# Designing a minibinder for a bacterial cupin domain-containing protein

The target is a bacterial cupin domain-containing protein: MIEEHKGLNAEKIIKLLGLEPLSFEGGYFRRTYLSPEKIGSSQHLCSAIFYLITPESHSRIHKLPSDEIYHFYLGDPVELLLLKNDKKAEIIRLGPDLLSGFVLQSTVAAGVWQGSRLIGHGRFALLGTTMAPAFSGQDFQRPPGLDYLLSNYPGDYHEIISDLY

The starting binder is: GELEEFERQLDNIEQEYLMAANYFDEIAAAGKATAKDKGEVLEVLELVEAKLNELMEELEEYAGDPEFDEVYAEAEALLEETRAVMAEVRQ

Backbone model:
């Protein structure tokens, strides 16, 4: 997927796009759009970010109160773990190889625990996410504990749950 | 231009602040704020403080321009809030 940009690596992308570490979640981000229009007293209609995952980072399991649309831009494939409200788990594979069943776009529903990382020995993945209503740092929620997740979700997912906690 | 870049930097810093402050509020409300959890919150808030001081220093080159002065005032207010939460966490 990144053959047209063979000179790119995570460090260059961070510098070129002005990305900064994202505390508590992991990875690197920059907000690129925040709608000026608000809903109610303080909530913006929409936001978008760049989000970069590296081999040394991942998106730690967290929950948000708005739907989040992931967009795969470039790099290596990502696995996105979803821990749903009905105690079921799913892994979505974001990446460029559509013939192998990877997807370029996926939506995480509000209230679903989510986490993500590079698949295997990937070098980086540059994603975007769009949220409506917009992301606010005050909405970011970590799970109550690892034991909570392990007791509520299937054993087949316990390794990846533990890795992304 | 430069104004938009400063505004984007401040927005990123504000989101980091909100995440740390909210996380602290949650663990404090649950009665489970360990020294390790407080340390993680403080590390983030100290980084926020450092970035705000750096941003405000850079903005001083544009003092007198109303739009840049407004960004400076917003950064200063956030710095004051950040320090207040840091003091609360240290208790």
């Amino acid at each position: 997927m990144i053959e047209e940009h063979k000179g790119l690596n995570a460090e260059k992308i961070i510098k070129l796009l002005g990305l900064e570490p994202l505390s508590f979640e992991g990875g690197y981000f920059r907000r690129t759009y925040l709608s000026p229009e608000k809903i109610g007293s303080s909530q913006h209609l929409c936001s978008a970010i760049f989000y970069l995952i590296t081999p040394e980072s991942h998106s730690r399991i967290h929950k948000l109160p708005s739907d989040e649309i992931y967009h795969f831009y470039l790099g290596d494939p990502v696995e996105l773990l979803l821990l749903k409200n009905d105690k079921k788990a799913e892994i979505i594979r974001l990446g460029p190889d559509l013939l192998s069943g990877f997807v370029l776009q996926s939506t995480v529903a509000a209230g679903v625990w989510q986490g993500s990382r590079l698949i295997g020995h990937g070098r980086f993945a540059l994603l975007g996410t769009t949220m409506a209503p917009a992301f606010s740092g005050q909405d970011f929620q970590r799970p109550p504990g690892l034991d909570y997740l392990l007791s509520n979700y299937p054993g087949d997912y316990h390794e990846i749950i533990s890795d992304l906690y | 231009g430069e104004l938009e870049e400063f505004e984007r930097q401040l927005d990123n810093i504000e989101q980091e602040y909100l995440m740390a402050a909210n996380y602290f509020d949650e663990i404090a409300a649950a009665g489970k704020a360990t020294a390790k959890d407080k340390g993680e919150v403080l590390e983030v808030l100290e980084l926020v403080e450092a970035k705000l001081n750096e941003l405000m220093e850079e903005l001083e080159e544009y003092a007198g321009d109303p739009e840049f002065d407004e960004v400076y005032a917003e950064a200063e207010a956030l710095l004051e809030e950040t320090r207040a939460v840091m003091a609360e966490v240290r208790q």

All structures here are computed, and every change in binding is a model's prediction rather than a measurement.

1. What happens when Q15M, E16A and L18V are made in the binder's first helix? They are predicted to weaken binding greatly, so the starting design remains the baseline. Met15 settles against the target's Phe29 and Phe135 but cannot make glutamine's hydrogen bond to the Gly137 backbone. Ala16 gives up hydrogen bonds to target Ser23 and contact with Leu22, while Val18 still meets Gly137. The lost polar anchors may outweigh the new hydrophobic contact.

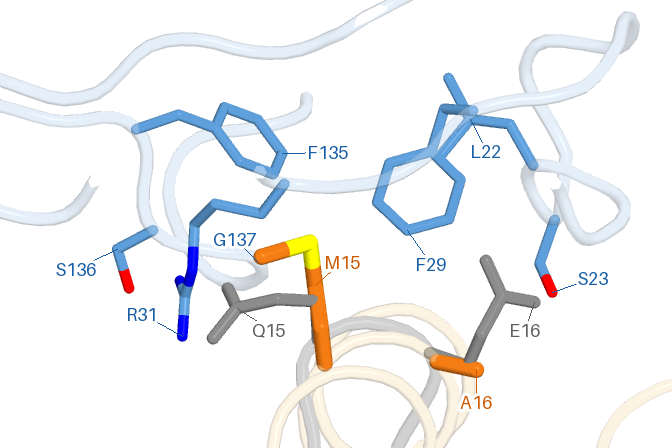
Q15M and E16A near target Ser23, Phe29, Phe135 and Gly137, with old side chains gray, new ones orange and target residues blue. Only one of the repeated predictions is pictured each time, with dashes for its possible hydrogen bonds; a bond that most other predictions lack is treated as absent in the text.

2. How does the binder fare with E5F, E26D and K51M? Predicted binding weakens, and the baseline stands. Binder position 5 has no lasting contact either way, and position 26 only grazes the target. The clearest loss is on the second helix, where uncharged Met51 cannot keep lysine's salt bridge to target Glu20.

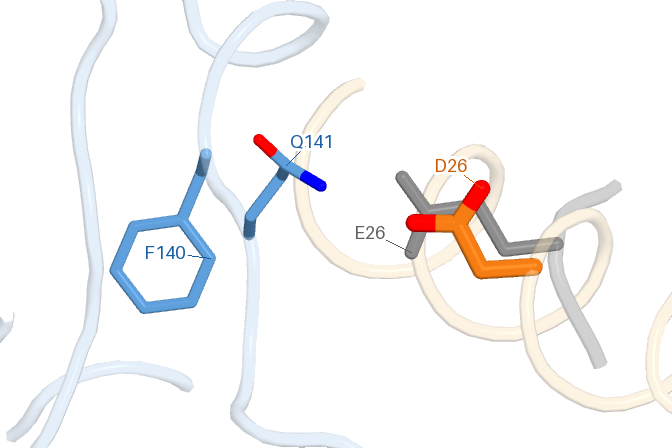
E26D beside target Phe140 and Gln141.

3. What do E5D, D11A and V44I do? The set is predicted to weaken binding sharply and is dropped. Ile44 touches target Ser23 and Phe24 as valine does, and Asp5 makes no stable contact. Ala11, however, removes the salt bridge to target Arg31, and the bridge from binder Lys51 to target Glu20 also disappears. Losing these charge pairs is a plausible cause.

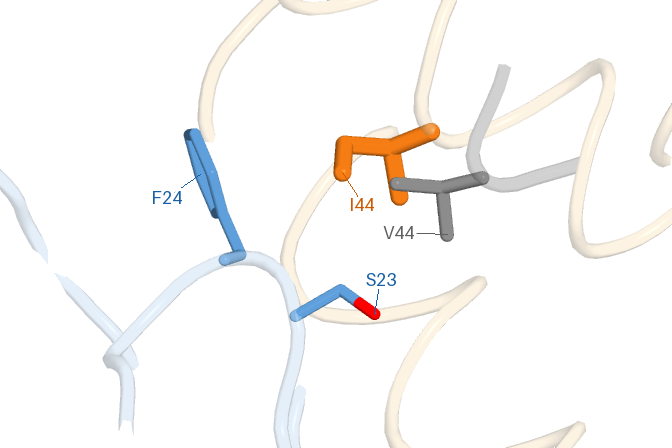
V44I beside target Ser23 and Phe24.

4. What comes of E5D, L18F and E26D? Binding is predicted to weaken, leaving the baseline unchanged. Phe18 adds target Gln138 to its contact with Gly137, while neither aspartate engages the target. Meanwhile binder Asn12, Gln15 and Glu16 lose contact with target Phe29, Arg31 and Leu22, respectively. The ring may shift how the helix sits.

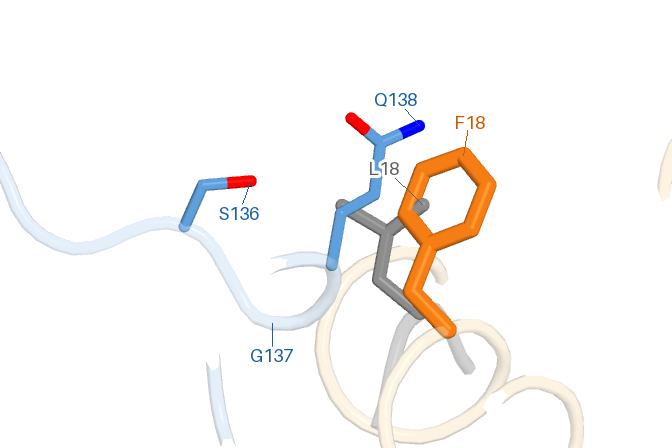
L18F beside target Gly137 and Gln138.

5. How do R8Y, A20F and Y23F affect the design? They are predicted to weaken binding and are not kept. Tyr8 removes a positive charge near target Arg30 and hydrogen-bonds to the Arg31 backbone. Phe20 reaches target Phe24 and Phe140, while Phe23 leaves Phe24 for Arg142. But binder Glu16 and Met19 both lose target Leu22, so the gains may come at the center's expense.

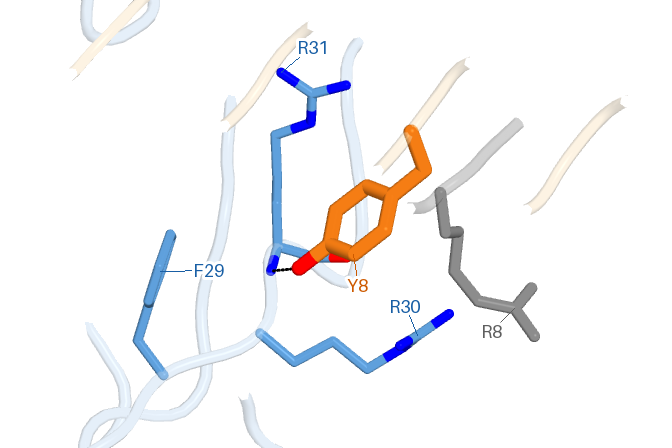
R8Y beside target Phe29, Arg30 and Arg31.

6. What follows from L18R, M19F and E40K? The model predicts much weaker binding and cannot place the binder reliably, so the baseline stays. There, flexible Met19 fits among target Leu22, Phe24, Gly137 and Phe140, where a rigid ring might not. Lys40 would also put a positive charge where glutamate pairs with target Arg60. Both explanations are conjecture.

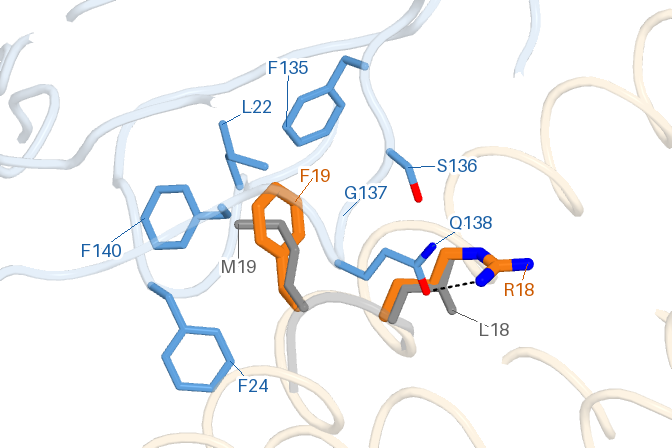
M19F and L18R near target Leu22, Phe24, Gly137 and Phe140.

7. What is the effect of L18I, Y23R and V44I? Predicted binding weakens markedly, and the mutations are discarded. All keep their old target partners: Gly137 for Ile18, Phe24 for Arg23, and Ser23 and Phe24 for Ile44. The first helix does lose contacts with target Leu22, Phe29 and Arg31, but trial 4 loses these too at less cost, so the contacts do not explain the size of the drop.

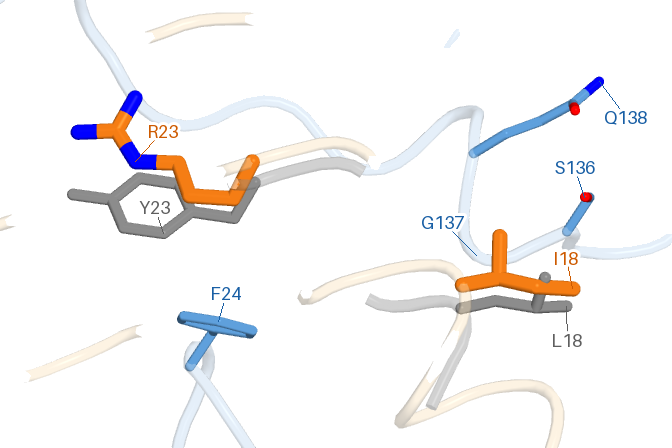
L18I and Y23R near target Phe24, Gly137 and Gln138.

8. Where do L18E, Y23V and E40Y leave the binder? They are predicted to weaken binding, so the baseline holds. Tyr40 trades the salt bridge with target Arg60 for a hydrogen bond to the Phe24 backbone. Val23 offers that target ring less surface than tyrosine, and Glu18 brings a charge against target Gly137 and Gln138. Any of these could contribute.

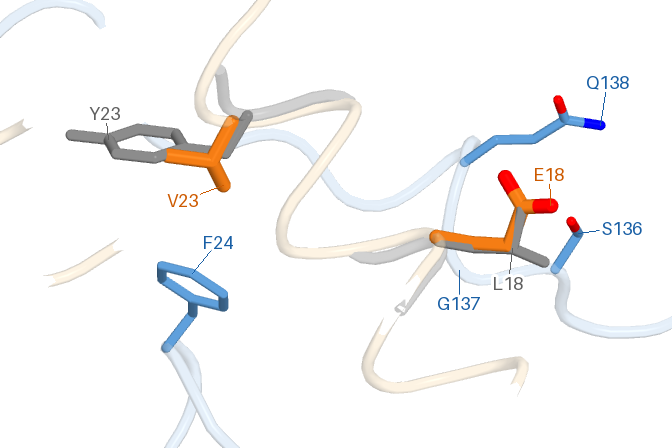
L18E and Y23V near target Phe24, Gly137 and Gln138.

9. What happens with E16I, A20V and V44F? They are predicted to strengthen binding and become the new baseline. Ile16 rests against target Ser23 without glutamate's hydrogen bonds. Val20 and Phe44 keep their contacts with target Phe24 but bring more nonpolar surface, which may bury that ring better. Binder Gln15 loses its contact with target Arg31 here too, suggesting that contact is dispensable.

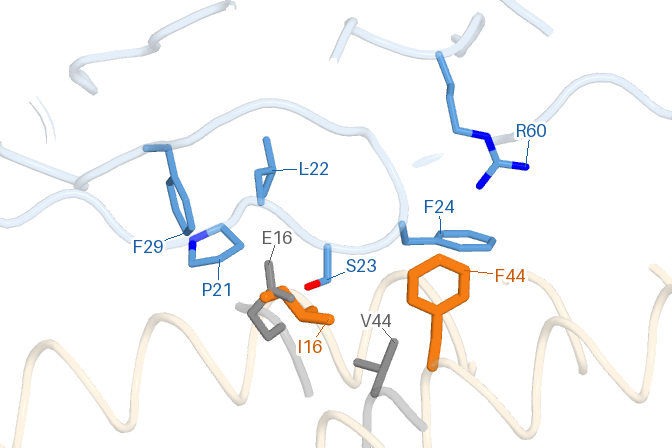
E16I and V44F near target Leu22, Ser23 and Phe24.

10. How does this baseline respond to L18W, M19L and F44M? Binding is predicted to weaken severely, with no trustworthy placement of the binder, and the set is dropped. Bulky tryptophan may crowd target Gly137 and Gln138, while branched Leu19 and nonaromatic Met44 alter the packing around target Phe24. Their effects cannot be separated.

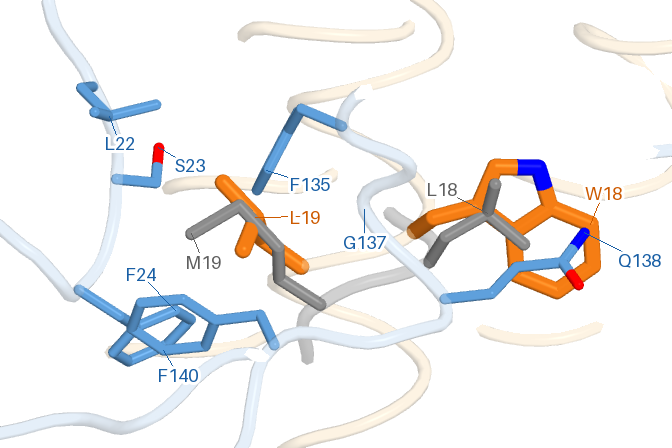
M19L and L18W near target Phe24, Gly137, Gln138 and Phe140.

11. What about Q9N and L47H? The pair is predicted to weaken binding substantially and is not carried forward. Asn9 gains a hydrogen bond to target Arg30, while His47 loses leucine's faint touch on target Ser23. Farther away, binder Glu40, Tyr23 and Leu18 let go of target Arg60, Arg142 and Gln138, respectively. The binder may tilt toward one edge of the site.

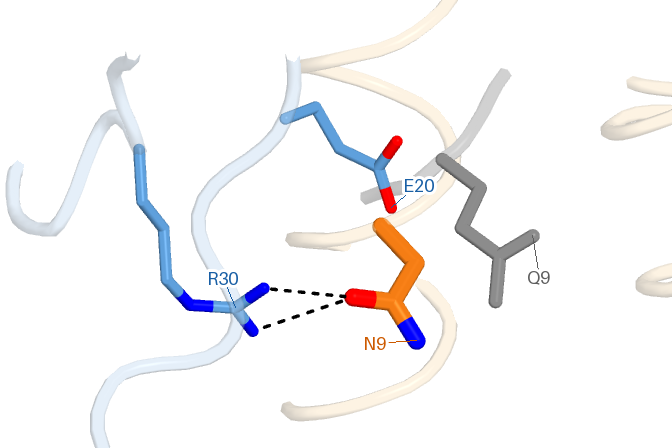
Q9N beside target Glu20 and Arg30.

12. What do I16M, M19L and F44S bring? They weaken predicted binding, and the baseline is retained. Met16 moves from target Ser23 to Phe29, and Leu19 keeps most of methionine's partners but misses target Phe135. Small, polar Ser44 scarcely reaches target Ser23 and Phe24. Uncovering that patch probably costs more than binder Asn12 gains from new hydrogen bonds to the target backbone.

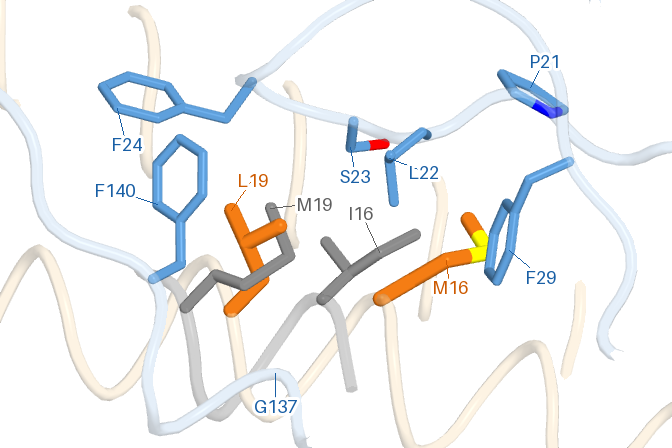
M19L and I16M near target Leu22, Ser23, Phe24 and Phe29.

13. How do N12A and K51R change things? They are predicted to strengthen binding and join the baseline. Ala12 keeps contact with target Phe29 and adds Glu20, perhaps because a small side chain lets the helix sit closer. Arg51 forms a salt bridge with target Glu20, which lysine no longer holds in the preceding baseline. Either mutation could account for the gain.

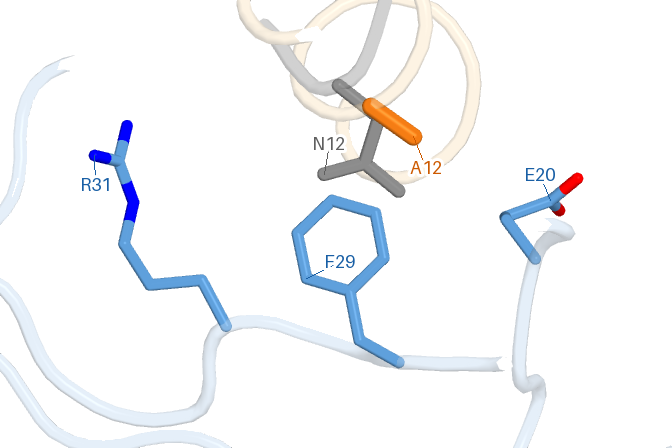
N12A beside target Glu20, Phe29 and Arg31.

14. What results from R8M, Q15R and N22Y? Predicted binding weakens drastically and the binder's position becomes uncertain, so the baseline is kept. In it, the amides of Gln15 and Asn22 hydrogen-bond to the backbone of target Gly137 and Gln138. Larger replacements may disrupt those bonds, and Arg15 could be repelled by target Arg31.

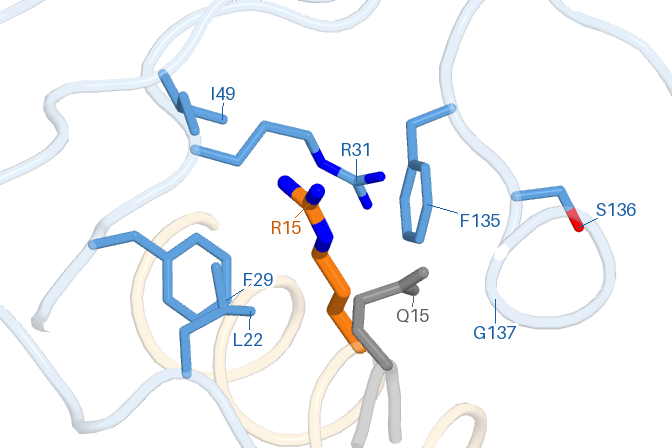
Q15R near target Phe29, Arg31, Phe135 and Gly137.

15. What is the outcome of Q9K, I13A and L47E? Binding is predicted to strengthen, making this the new baseline. Glu47 hydrogen-bonds to target Ser23, which leucine only brushes. Lys9 hardly reaches target Glu20, and Ala13 makes no lasting contact. Binder Gln15 also gains contact with target Phe29, and binder Arg51 bonds to the target's Pro21 backbone. The added hydrogen bonds are a plausible source of the gain.

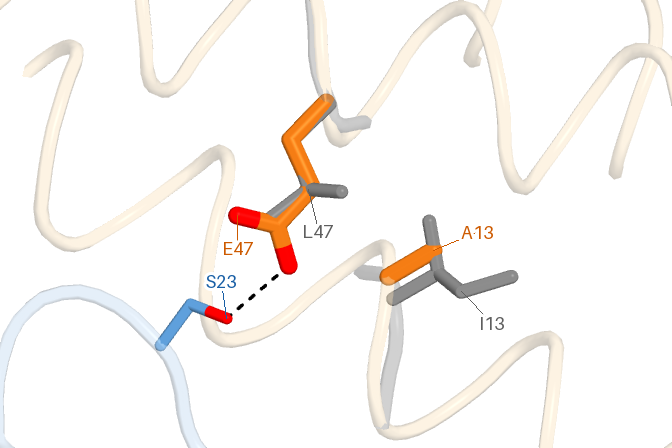
L47E and I13A, with target Ser23.

16. How does the design do with Q15W, I16Y and Y23H? The set is predicted to weaken binding greatly and is left behind. Trp15 spreads across target Phe29, Arg31, Ile49 and Phe135 but loses the hydrogen bond to Gly137. Tyr16 exchanges target Leu22 for Phe24, while His23 keeps tyrosine's partners. As in trial 1, nonpolar contact at position 15 seems a poor substitute for that bond.

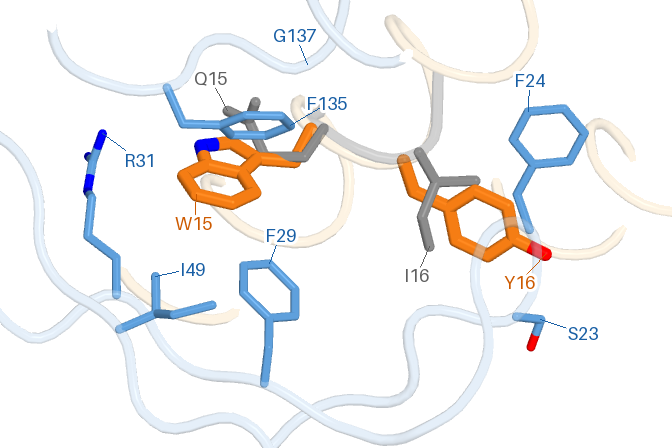
Q15W and I16Y near target Phe24, Phe29, Phe135 and Gly137.

17. What do A12V and L18T do to binding? They are predicted to weaken it, so the baseline stays. Val12 adds target Leu22 to alanine's contacts, and Thr18 still meets target Gly137 and Gln138. The contacts do not explain the decline, although both new residues are beta-branched and generally suit a helix less well.

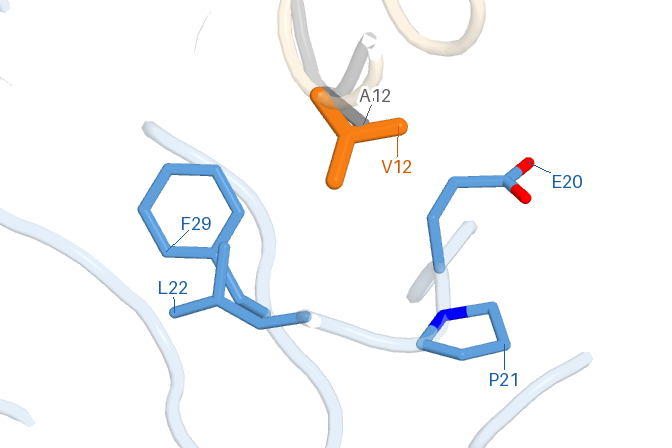
A12V beside target Glu20, Leu22 and Phe29.

18. What happens with Q15E and M19L? The prediction is for weaker binding, and neither is kept. Glu15 retains the hydrogen bond to target Gly137 and adds a salt bridge to Arg31, but Leu19 loses target Leu22. Leucine's shorter reach, or the cost of partly burying a charge, may outweigh the new bridge.

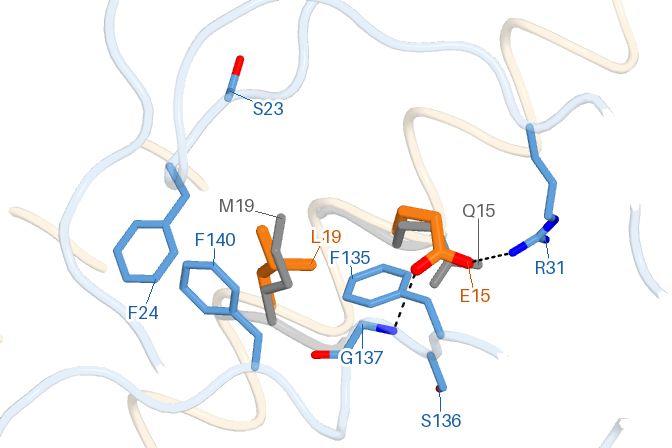
M19L and Q15E near target Phe24, Arg31, Gly137 and Phe140.

The best design comes from trial 15 and is predicted to bind far more strongly than the start. It carries Q9K, N12A, I13A, E16I, A20V, V44F, L47E and K51R: GELEEFERKLDAAEQIYLMVANYFDEIAAAGKATAKDKGEVLEFLEEVEARLNELMEELEEYAGDPEFDEVYAEAEALLEETRAVMAEVRQ

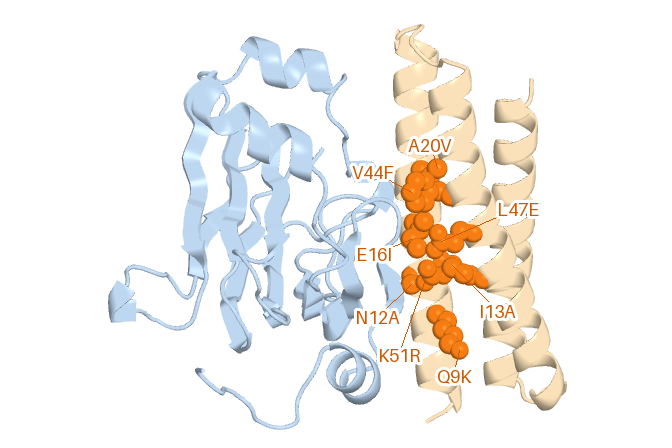
The final complex, with the target pale blue, the binder pale orange and side chains that differ from the start as orange spheres.

What does this target want from a binder? The predictions favor nonpolar cover for its Leu22 to Phe24 loop, supplied by binder Ile16, Met19, Val20, Tyr23 and Phe44. They also favor small Ala12 against target Phe29 and Leu18 against target Gly137 and Gln138.

Around that center, they favor well-placed polar groups. The amides of binder Gln15 and Asn22 hold the backbone of the target's Gly137 to Phe140 stretch. Acidic Asp11 and Glu40 pair with target Arg31 and Arg60, while binder Glu47 and Arg51 hydrogen-bond to target Ser23 and Pro21.

The predictions argue against bulky replacements at binder positions 15, 18 and 19, leucine at 19, a small polar residue at 44, and removing the acids at 11 and 40. Because every trial combines mutations, these preferences are inferences, and an added contact alone is no assurance of stronger predicted binding.